Interviewer: How does a nanobody grip a site made mostly of beta strands, where hydrophobic side chains lie among charged ones and any buried polar group needs a partner? That is the problem posed by UPF0212 protein VNG_0879C from Halobacterium salinarum.

The target sequence is: MSNYVVAMEAAWLVRDVENSDDAIGVAVSEAGKRLNDQDLDYVEVEAGVTGCPACGEGLDAAFLAANTALVGLVLELTVFNADSDEHAQRIAKSEVGGALRDVPLEVIDVIEDGDAPAEEA

The starting nanobody is: QVQLVESGGGLVQAGGSLRLSCAASGFTFSTYIVNWFRRAPGKEREFVAAIFVSEGVPFYTDSVQGRFTISRDHAKNTVSLQMNSLRPEDTAVYYCAASLGLFFELHGYWGQGTRVTVSA

Here is the predicted structure of the unmutated complex.
Amino acid sequence: MSNYVVAMEAAWLVRDVENSDDAIGVAVSEAGKRLNDQDLDYVEVEAGVTGCPACGEGLDAAFLAANTALVGLVLELTVFNADSDEHAQRIAKSEVGGALRDVPLEVIDVIEDGDAPAEEA
Amino acid sequence: QVQLVESGGGLVQAGGSLRLSCAASGFTFSTYIVNWFRRAPGKEREFVAAIFVSEGVPFYTDSVQGRFTISRDHAKNTVSLQMNSLRPEDTAVYYCAASLGLFFELHGYWGQGTRVTVSA
């Protein structure tokens, strides 16, 4: 058994916002509140940075149209004593998905705890 | 078996119009975010438009705002991109992609692309 750090993306729809920065702030705040209400306040929430869709370097955490935004959030947690990375992903998705219910979730990375490339220059 | 198939590309003169279509099989777009990306020769792939299918909410990059319209058809399980007032700079291979999030590179389904050439 090992501990795994699991990162997931949540696609968060925010209404009644005028700009991307406000939408990101609302999304992070709303996600944090839902997680805290479910005793999942140890789950880290950040606005995501996509590596691709808009010109590479101009990474957007949100799409904005009129007064509605779609925000990409990165959720990160450690899963303790899992049998495998697949088992860790299932646990993480089940716990966070239970708290966030109607929000689409995708696992985007899984790292076994302590497998950092410390000697890599 | 999951597939996305783009169609509707071709050669068109500047100022003209084309309508691209993306059809999904093996899954339903209903809760997906569907994107159009494009890749011009020698350039990186760039975002063009997206639609959050369940809500019908569209999003566009600045350079196509007002010229392109993304739309959905639930009955046909398709997403379309109407491209008006085309410019030579719009010349690219256009890709349809679908994901439950914004990280299409990692976890999205991608089509093979359809070529659009806009002549001066």
């Amino acid at each position: 058994m090992s501990n795994y750090v699991v990162a997931m993306e949540a696609a968060w729809l925010v209404r009644d916002v005028e700009n991307s920065d406000d939408a990101i702030g609302v999304a992070v705040s709303e996600a944090g509140k839902r997680l805290n209400d479910q005793d999942l306040d140890y789950v880290e929430v950040e606005a995501g940075v996509t590596g691709c869709p808009a010109c590479g370097e101009g990474l957007d955490a949100a799409f904005l149209a009129a007064n509605t935004a779609l925000v990409g959030l990165v959720l990160e947690l450690t899963v303790f004593n899992a049998d495998s990375d697949e088992h860790a992903q299932r646990i993480a998705k089940s716990e966070v998905g239970g708290a966030l219910r109607d929000v689409p979730l995708e696992v985007i990375d899984v790292i076994e705890d302590g497998d950092a490339p410390a000697e890599e220059a | 078996q999951v597939q996305l198939v783009e169609s509707g590309g071709g050669l068109v003169q500047a100022g003209g119009s084309l309508r691209l279509s993306c059809a999904a099989s093996g899954f339903t777009f209903s809760t997906y975010i569907v994107n159009w990306f494009r890749r011009a020769p020698g350039k990186e792939r760039e975002f063009v438009a997206a639609i959050f299918v369940s809500e019908g909410v569209p999003f566009y990059t600045d350079s196509v705002q007002g010229r392109f319209t993304i739309s959905r058809d639930h009955a046909k399980n398709t997403v379309s991109l109407q491209m008006n007032s085309l410019r030579p700079e719009d010349t690219a291979v256009y890709y349809c992609a679908a994901s439950l999030g914004l990280f299409f590179e990692l976890h999205g389904y991608w089509g093979q692309g359809t070529r659009v050439t806009v002549s001066a």

Designer: Every structure and effect here is computed, with outcomes judged at the predicted interface rather than measured. Numbering runs sequentially along each chain, not by an antibody scheme. Each variant is compared with the template, the best design so far. Initially that is the starting nanobody, which has no reliable placement on the target.

Interviewer: What does F103R do in the binder's CDR3 loop?

Designer: It ranks lower. An aromatic ring gives way to a positive charge, but neither version docks convincingly, so contacts cannot explain why.

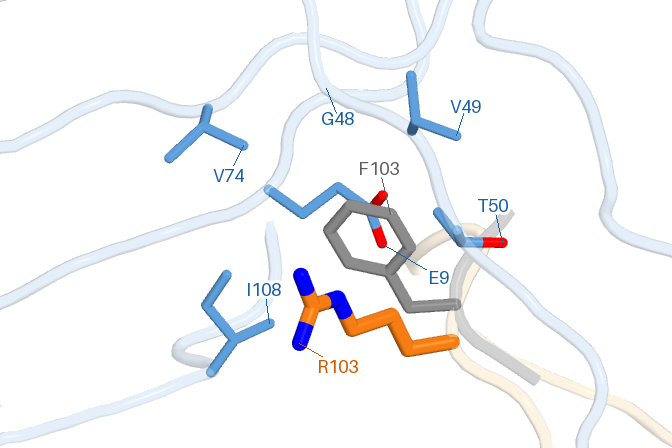
F103R near target Glu9, Val74 and Ile108, with the old side chain gray, the new one orange and target residues blue. Only one of the repeated predictions is pictured each time, with dashes for its possible hydrogen bonds; the discussion ignores those that don't recur across predictions.

Interviewer: And F59I+F103H, which replaces phenylalanines in CDR2 and CDR3?

Designer: That pair also ranks lower. One side chain becomes smaller and the other more polar, while the binding geometry stays uncertain.

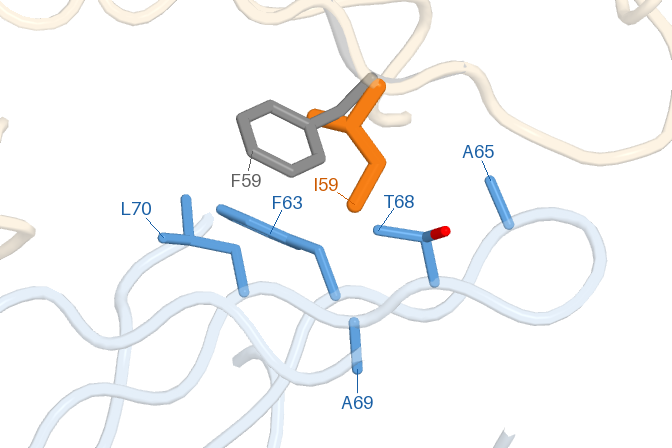
F59I near target Phe63, Ala65 and Leu70, with the old binder laid onto the new pose.

Interviewer: What about P58E+L102S?

Designer: It is predicted to destabilize the complex. Both loops become more polar, but there is still no trustworthy pose to interpret.

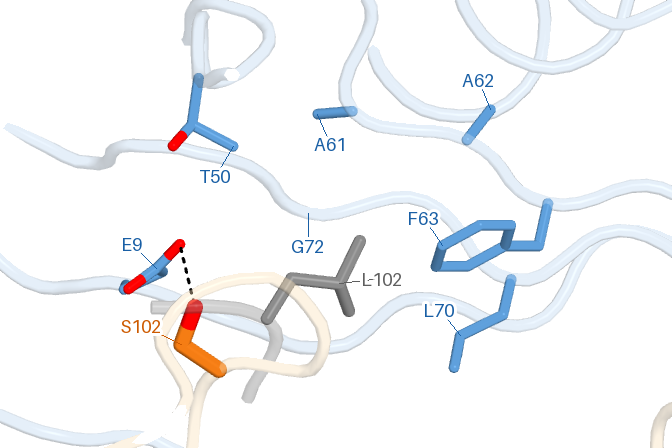
L102S near target Glu9, Phe63 and Leu70.

Interviewer: How does E55W fare in CDR2?

Designer: It ranks below the template. Trading an acid for a bulky ring leaves the placement unresolved, and the starting sequence stays.

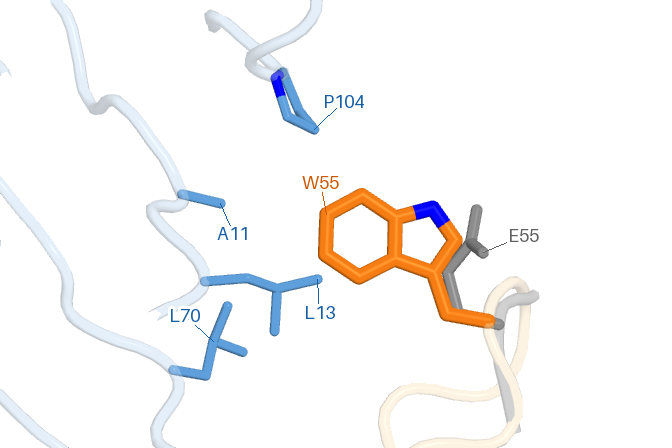
E55W near target Leu13 and Leu70, with the old binder laid onto the new pose.

Interviewer: And F52Y, in the same loop?

Designer: The modelled interface improves, making this the template. A credible pose emerges, with binder Tyr52 against target Leu13 and Leu70. Tyrosine keeps a ring suited to those leucines and adds a hydroxyl that may help orient it, though there are no dependable earlier contacts for comparison.

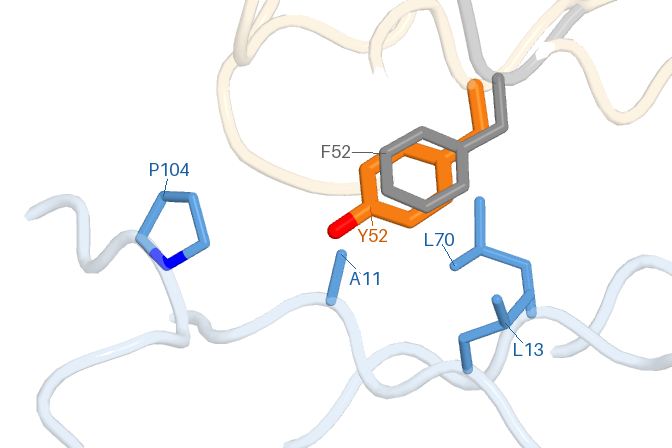
F52Y beside target Ala11, Leu13, Leu70 and Pro104.

Interviewer: What happens with L102M in CDR3?

Designer: The ranking is essentially unchanged, so Leu102 stays. Both residues hydrogen-bond through their backbone to target Glu9 and touch Ala61, Phe63, Leu70 and Gly72. Methionine also reaches target Ala62 and Val71, without evident benefit.

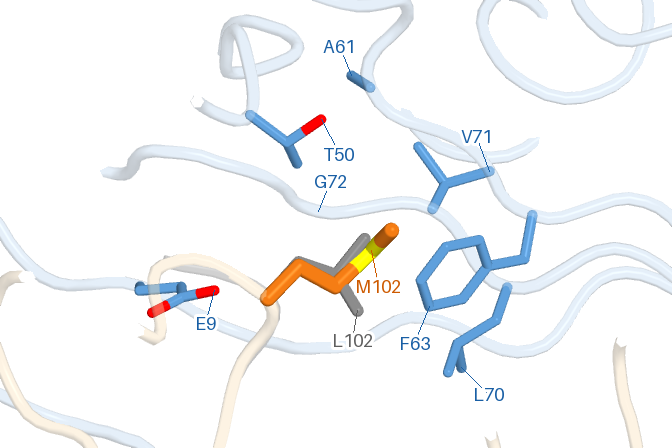
L102M among target Glu9, Phe63, Leu70 and Val71.

Interviewer: F59Y adds another hydroxyl to CDR2. What follows?

Designer: The variant ranks far lower. Binder Phe59 rests against target Phe63, Leu64, Ala65, Ala69 and Leu70, whereas tyrosine leaves the docking uncertain. This nonpolar patch probably cannot compensate a hydroxyl for the water it loses on burial.

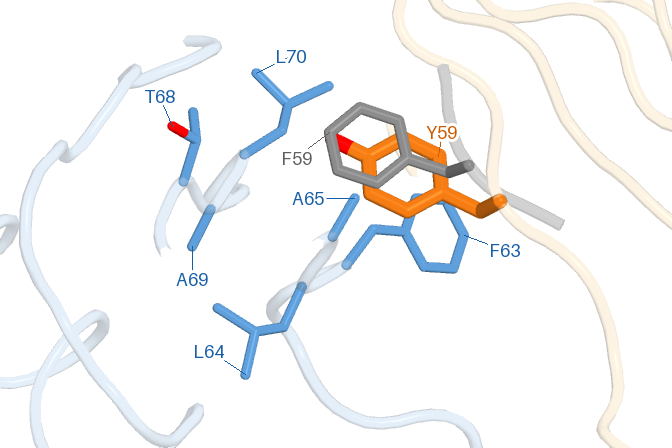
F59Y beside target Phe63, Leu64, Ala65 and Leu70.

Interviewer: What about G101R+L102N in CDR3?

Designer: It is predicted to destabilize the complex greatly. In the template, Gly101 grazes target Glu9, Ala11 and Glu106, while Leu102 covers hydrophobic surface. The variant has no settled placement. Arginine may crowd the site, or asparagine may suit that surface poorly; their effects cannot be separated.

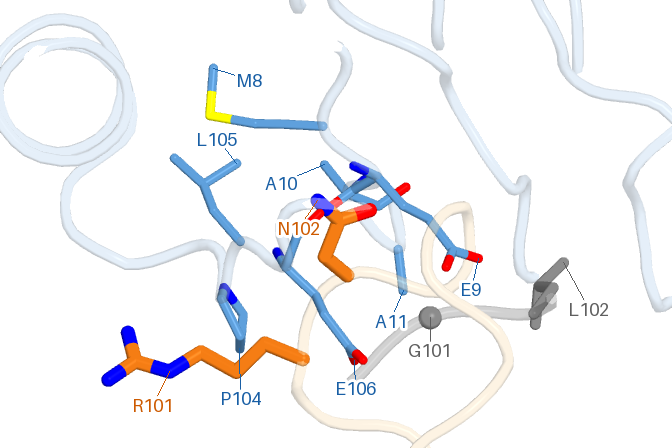
G101R+L102N near target Glu9, Ala11 and Glu106, with the variant laid onto the earlier pose.

Interviewer: What does F103R do on the current template?

Designer: This time it ranks higher and is carried forward. Arginine keeps the backbone hydrogen bond to target Glu9 and packing with Glu9 and Ile108, gives up Gly48 and Val74, and adds a salt bridge to Glu9.

Elsewhere, binder Tyr52 gains a hydrogen bond to the target's Ala11 backbone, although some packing on target Phe63 disappears, as does binder His107's bond to the Ile108 backbone. Plausibly, the charge pairing helps only once Tyr52 has established a pose.

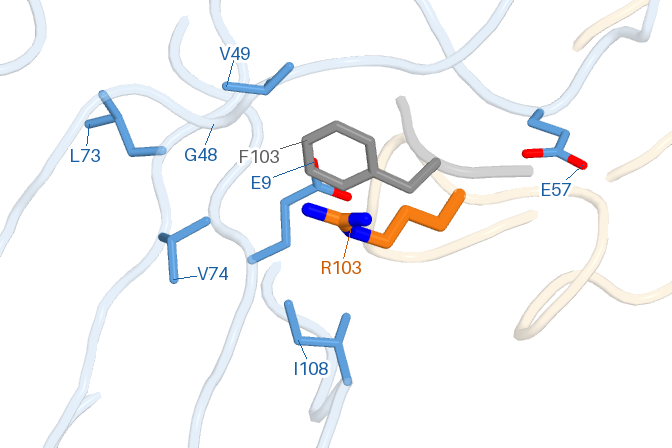
F103R beside target Glu9, Gly48, Val74 and Ile108.

Interviewer: And Y52M+H107M, across CDR2 and CDR3?

Designer: The modelled interface deteriorates sharply. Met52 still touches target Leu13 and Pro104, but loses Ala11 and Leu70, including the hydrogen bond. Met107 fails to maintain histidine's contacts with target Glu106 and Ile108. Losing either ring could be responsible.

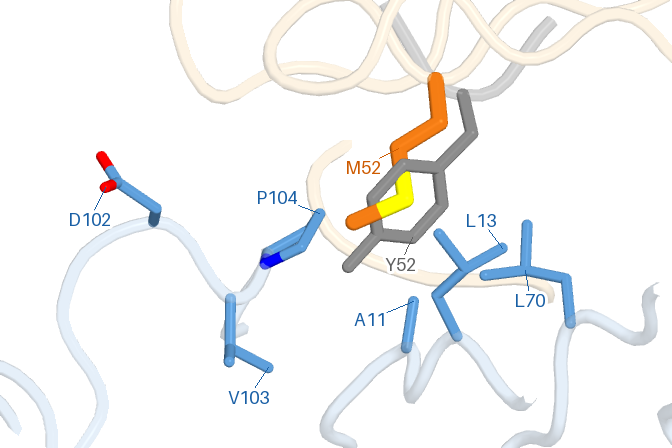
Y52M beside target Ala11, Leu13, Leu70 and Pro104.

Interviewer: How about H107F alone?

Designer: It is predicted to stabilize the complex and joins the template. Phenylalanine lies against target Glu106 and Ile108 as histidine does, and binder Gly101 gains a backbone hydrogen bond to Glu106. A less polar ring may fit the isoleucine better and help seat the loop.

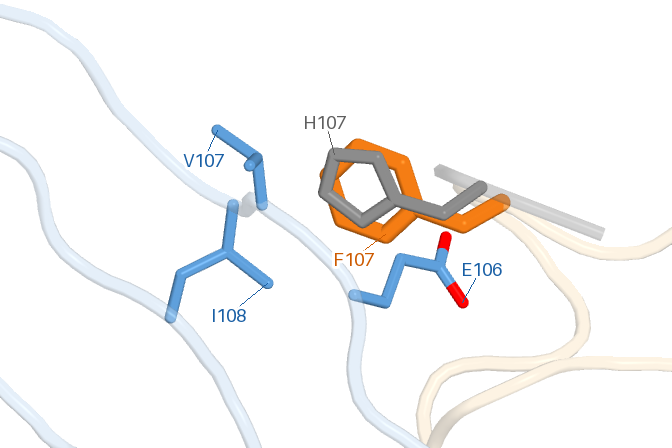
H107F beside target Glu106, Val107 and Ile108.

Interviewer: What comes of L100Q+F104P, both in CDR3?

Designer: The pair ranks higher, and both mutations are kept. Gln100 preserves leucine's backbone hydrogen bonds to target Leu105 and Glu106, shifts its packing from Glu106 to Pro104 and Leu105, and adds a hydrogen bond to Lys93 on a target helix. A few contacts elsewhere are lost.

Binder position 104 has no consistent target contact before or after, though proline might stiffen the loop. Neither mutation can take the credit alone.

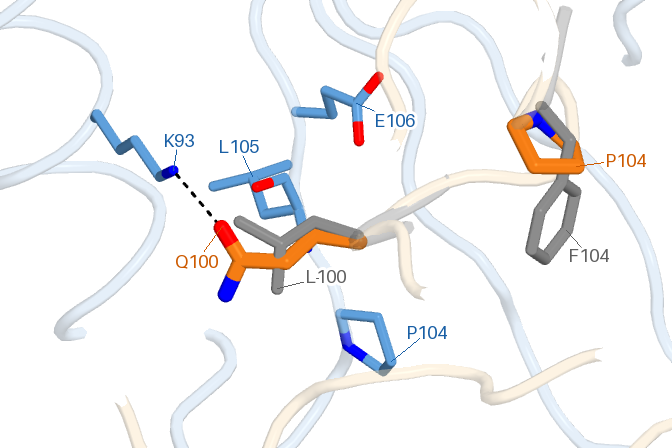
L100Q+F104P with target Lys93, Pro104, Leu105 and Glu106.

Interviewer: And Q100N+R103F?

Designer: That ranks much lower. The shorter Asn100 still bonds to target Leu105 and Glu106 but no longer to Lys93. Phe103 touches target Thr50 and Ala61 instead of forming the Glu9 salt bridge. Either missing polar link could account for the drop.

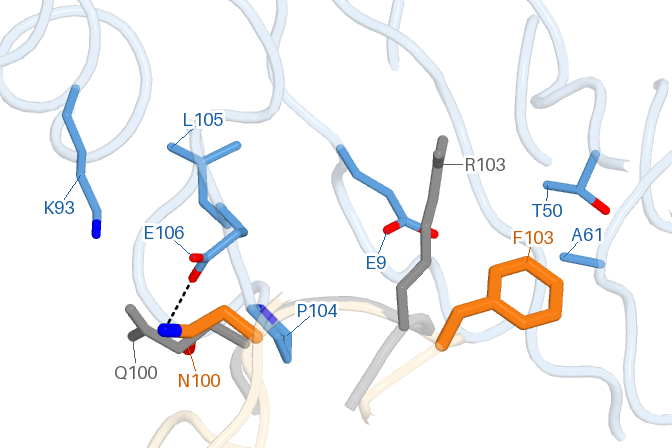
Q100N+R103F with target Glu9, Thr50, Ala61 and Lys93.

Interviewer: What does Y52G do?

Designer: The modelled interface deteriorates severely, and the pose becomes unreliable. Glycine offers neither the hydroxyl that bonds to target Ala11 nor the ring that meets Leu13, Leu70 and Pro104. This suggests that tyrosine serves as an anchor.

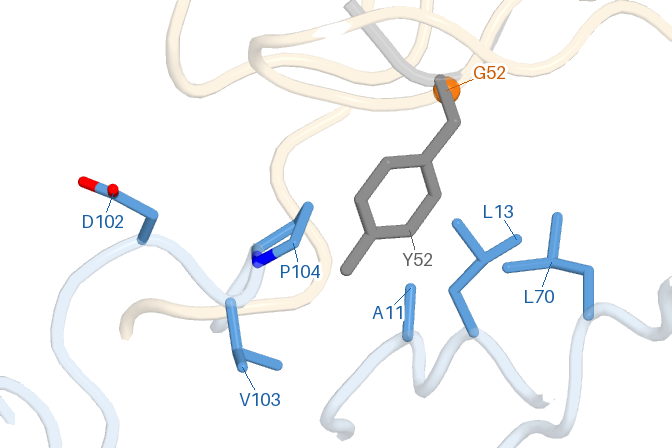
Y52G near target Ala11, Leu13 and Leu70, with the variant laid onto the earlier pose.

Interviewer: And S54T, nearby in CDR2?

Designer: It ranks about level, so Ser54 remains. Either residue only brushes target Asp102, presumably leaving the extra methyl little to do. Binder Phe47 gains contact with target Phe63, to no clear effect.

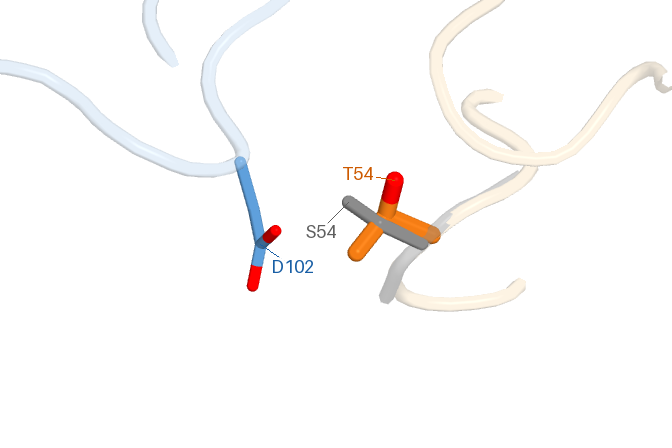
S54T near target Asp102.

Interviewer: How does P58Y+Q100D fare?

Designer: It is predicted to destabilize the complex strongly, with no dependable docking. Binder Pro58 only skims target Ala65, but may shape CDR2. Aspartate is shorter than Gln100 and would put a negative charge near target Glu106. Either change might be at fault.

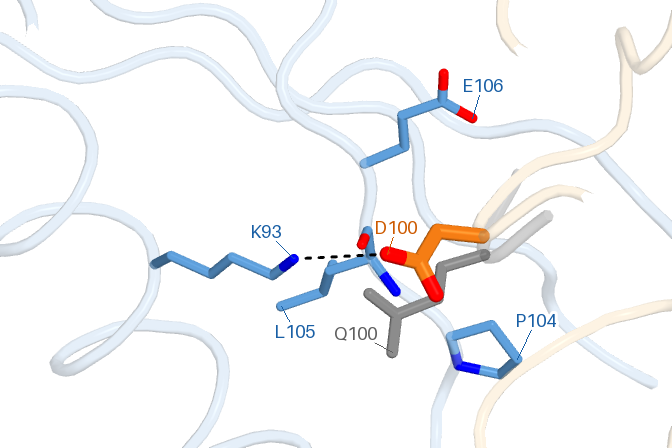
Q100D near target Lys93, Pro104, Leu105 and Glu106.

Interviewer: Which design comes out best overall?

Designer: The one carrying F52Y+L100Q+F103R+F104P+H107F. It ranks far higher than the start and has a confidently predicted interface.

Its sequence is: QVQLVESGGGLVQAGGSLRLSCAASGFTFSTYIVNWFRRAPGKEREFVAAIYVSEGVPFYTDSVQGRFTISRDHAKNTVSLQMNSLRPEDTAVYYCAASQGLRPELFGYWGQGTRVTVSA

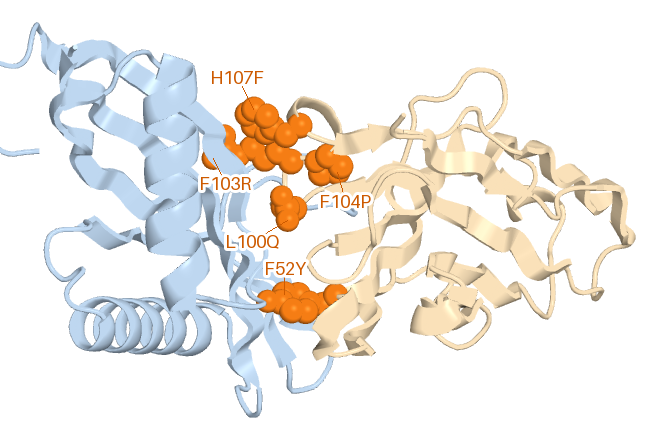
The whole final complex, with the target pale blue, the binder pale orange and side chains that differ from the start as orange spheres.

Interviewer: So what does this target want from a binder?

Designer: The predictions favor hydrophobic packing around target Leu13 and Leu70, with polar groups placed where they have partners. In CDR2, that means Tyr52, which also bonds to the target's Ala11 backbone, and a nonpolar Phe59. Nearby, binder Glu55 pairs with target Arg15.

In CDR3, they favor Arg103 opposite target Glu9 once Tyr52 is present, Phe107 against target Ile108, and leucine or methionine at 102. Gln100, reaching target Lys93, is favored together with binder Pro104, while the backbone of binder residues 100 to 102 bonds to the target's strands.

They argue against removing the ring at 52 or adding a hydroxyl at 59. Less certainly, because those mutations come in pairs, they also disfavor a shorter or acidic residue at 100, bulk at 101 and a polar side chain at 102.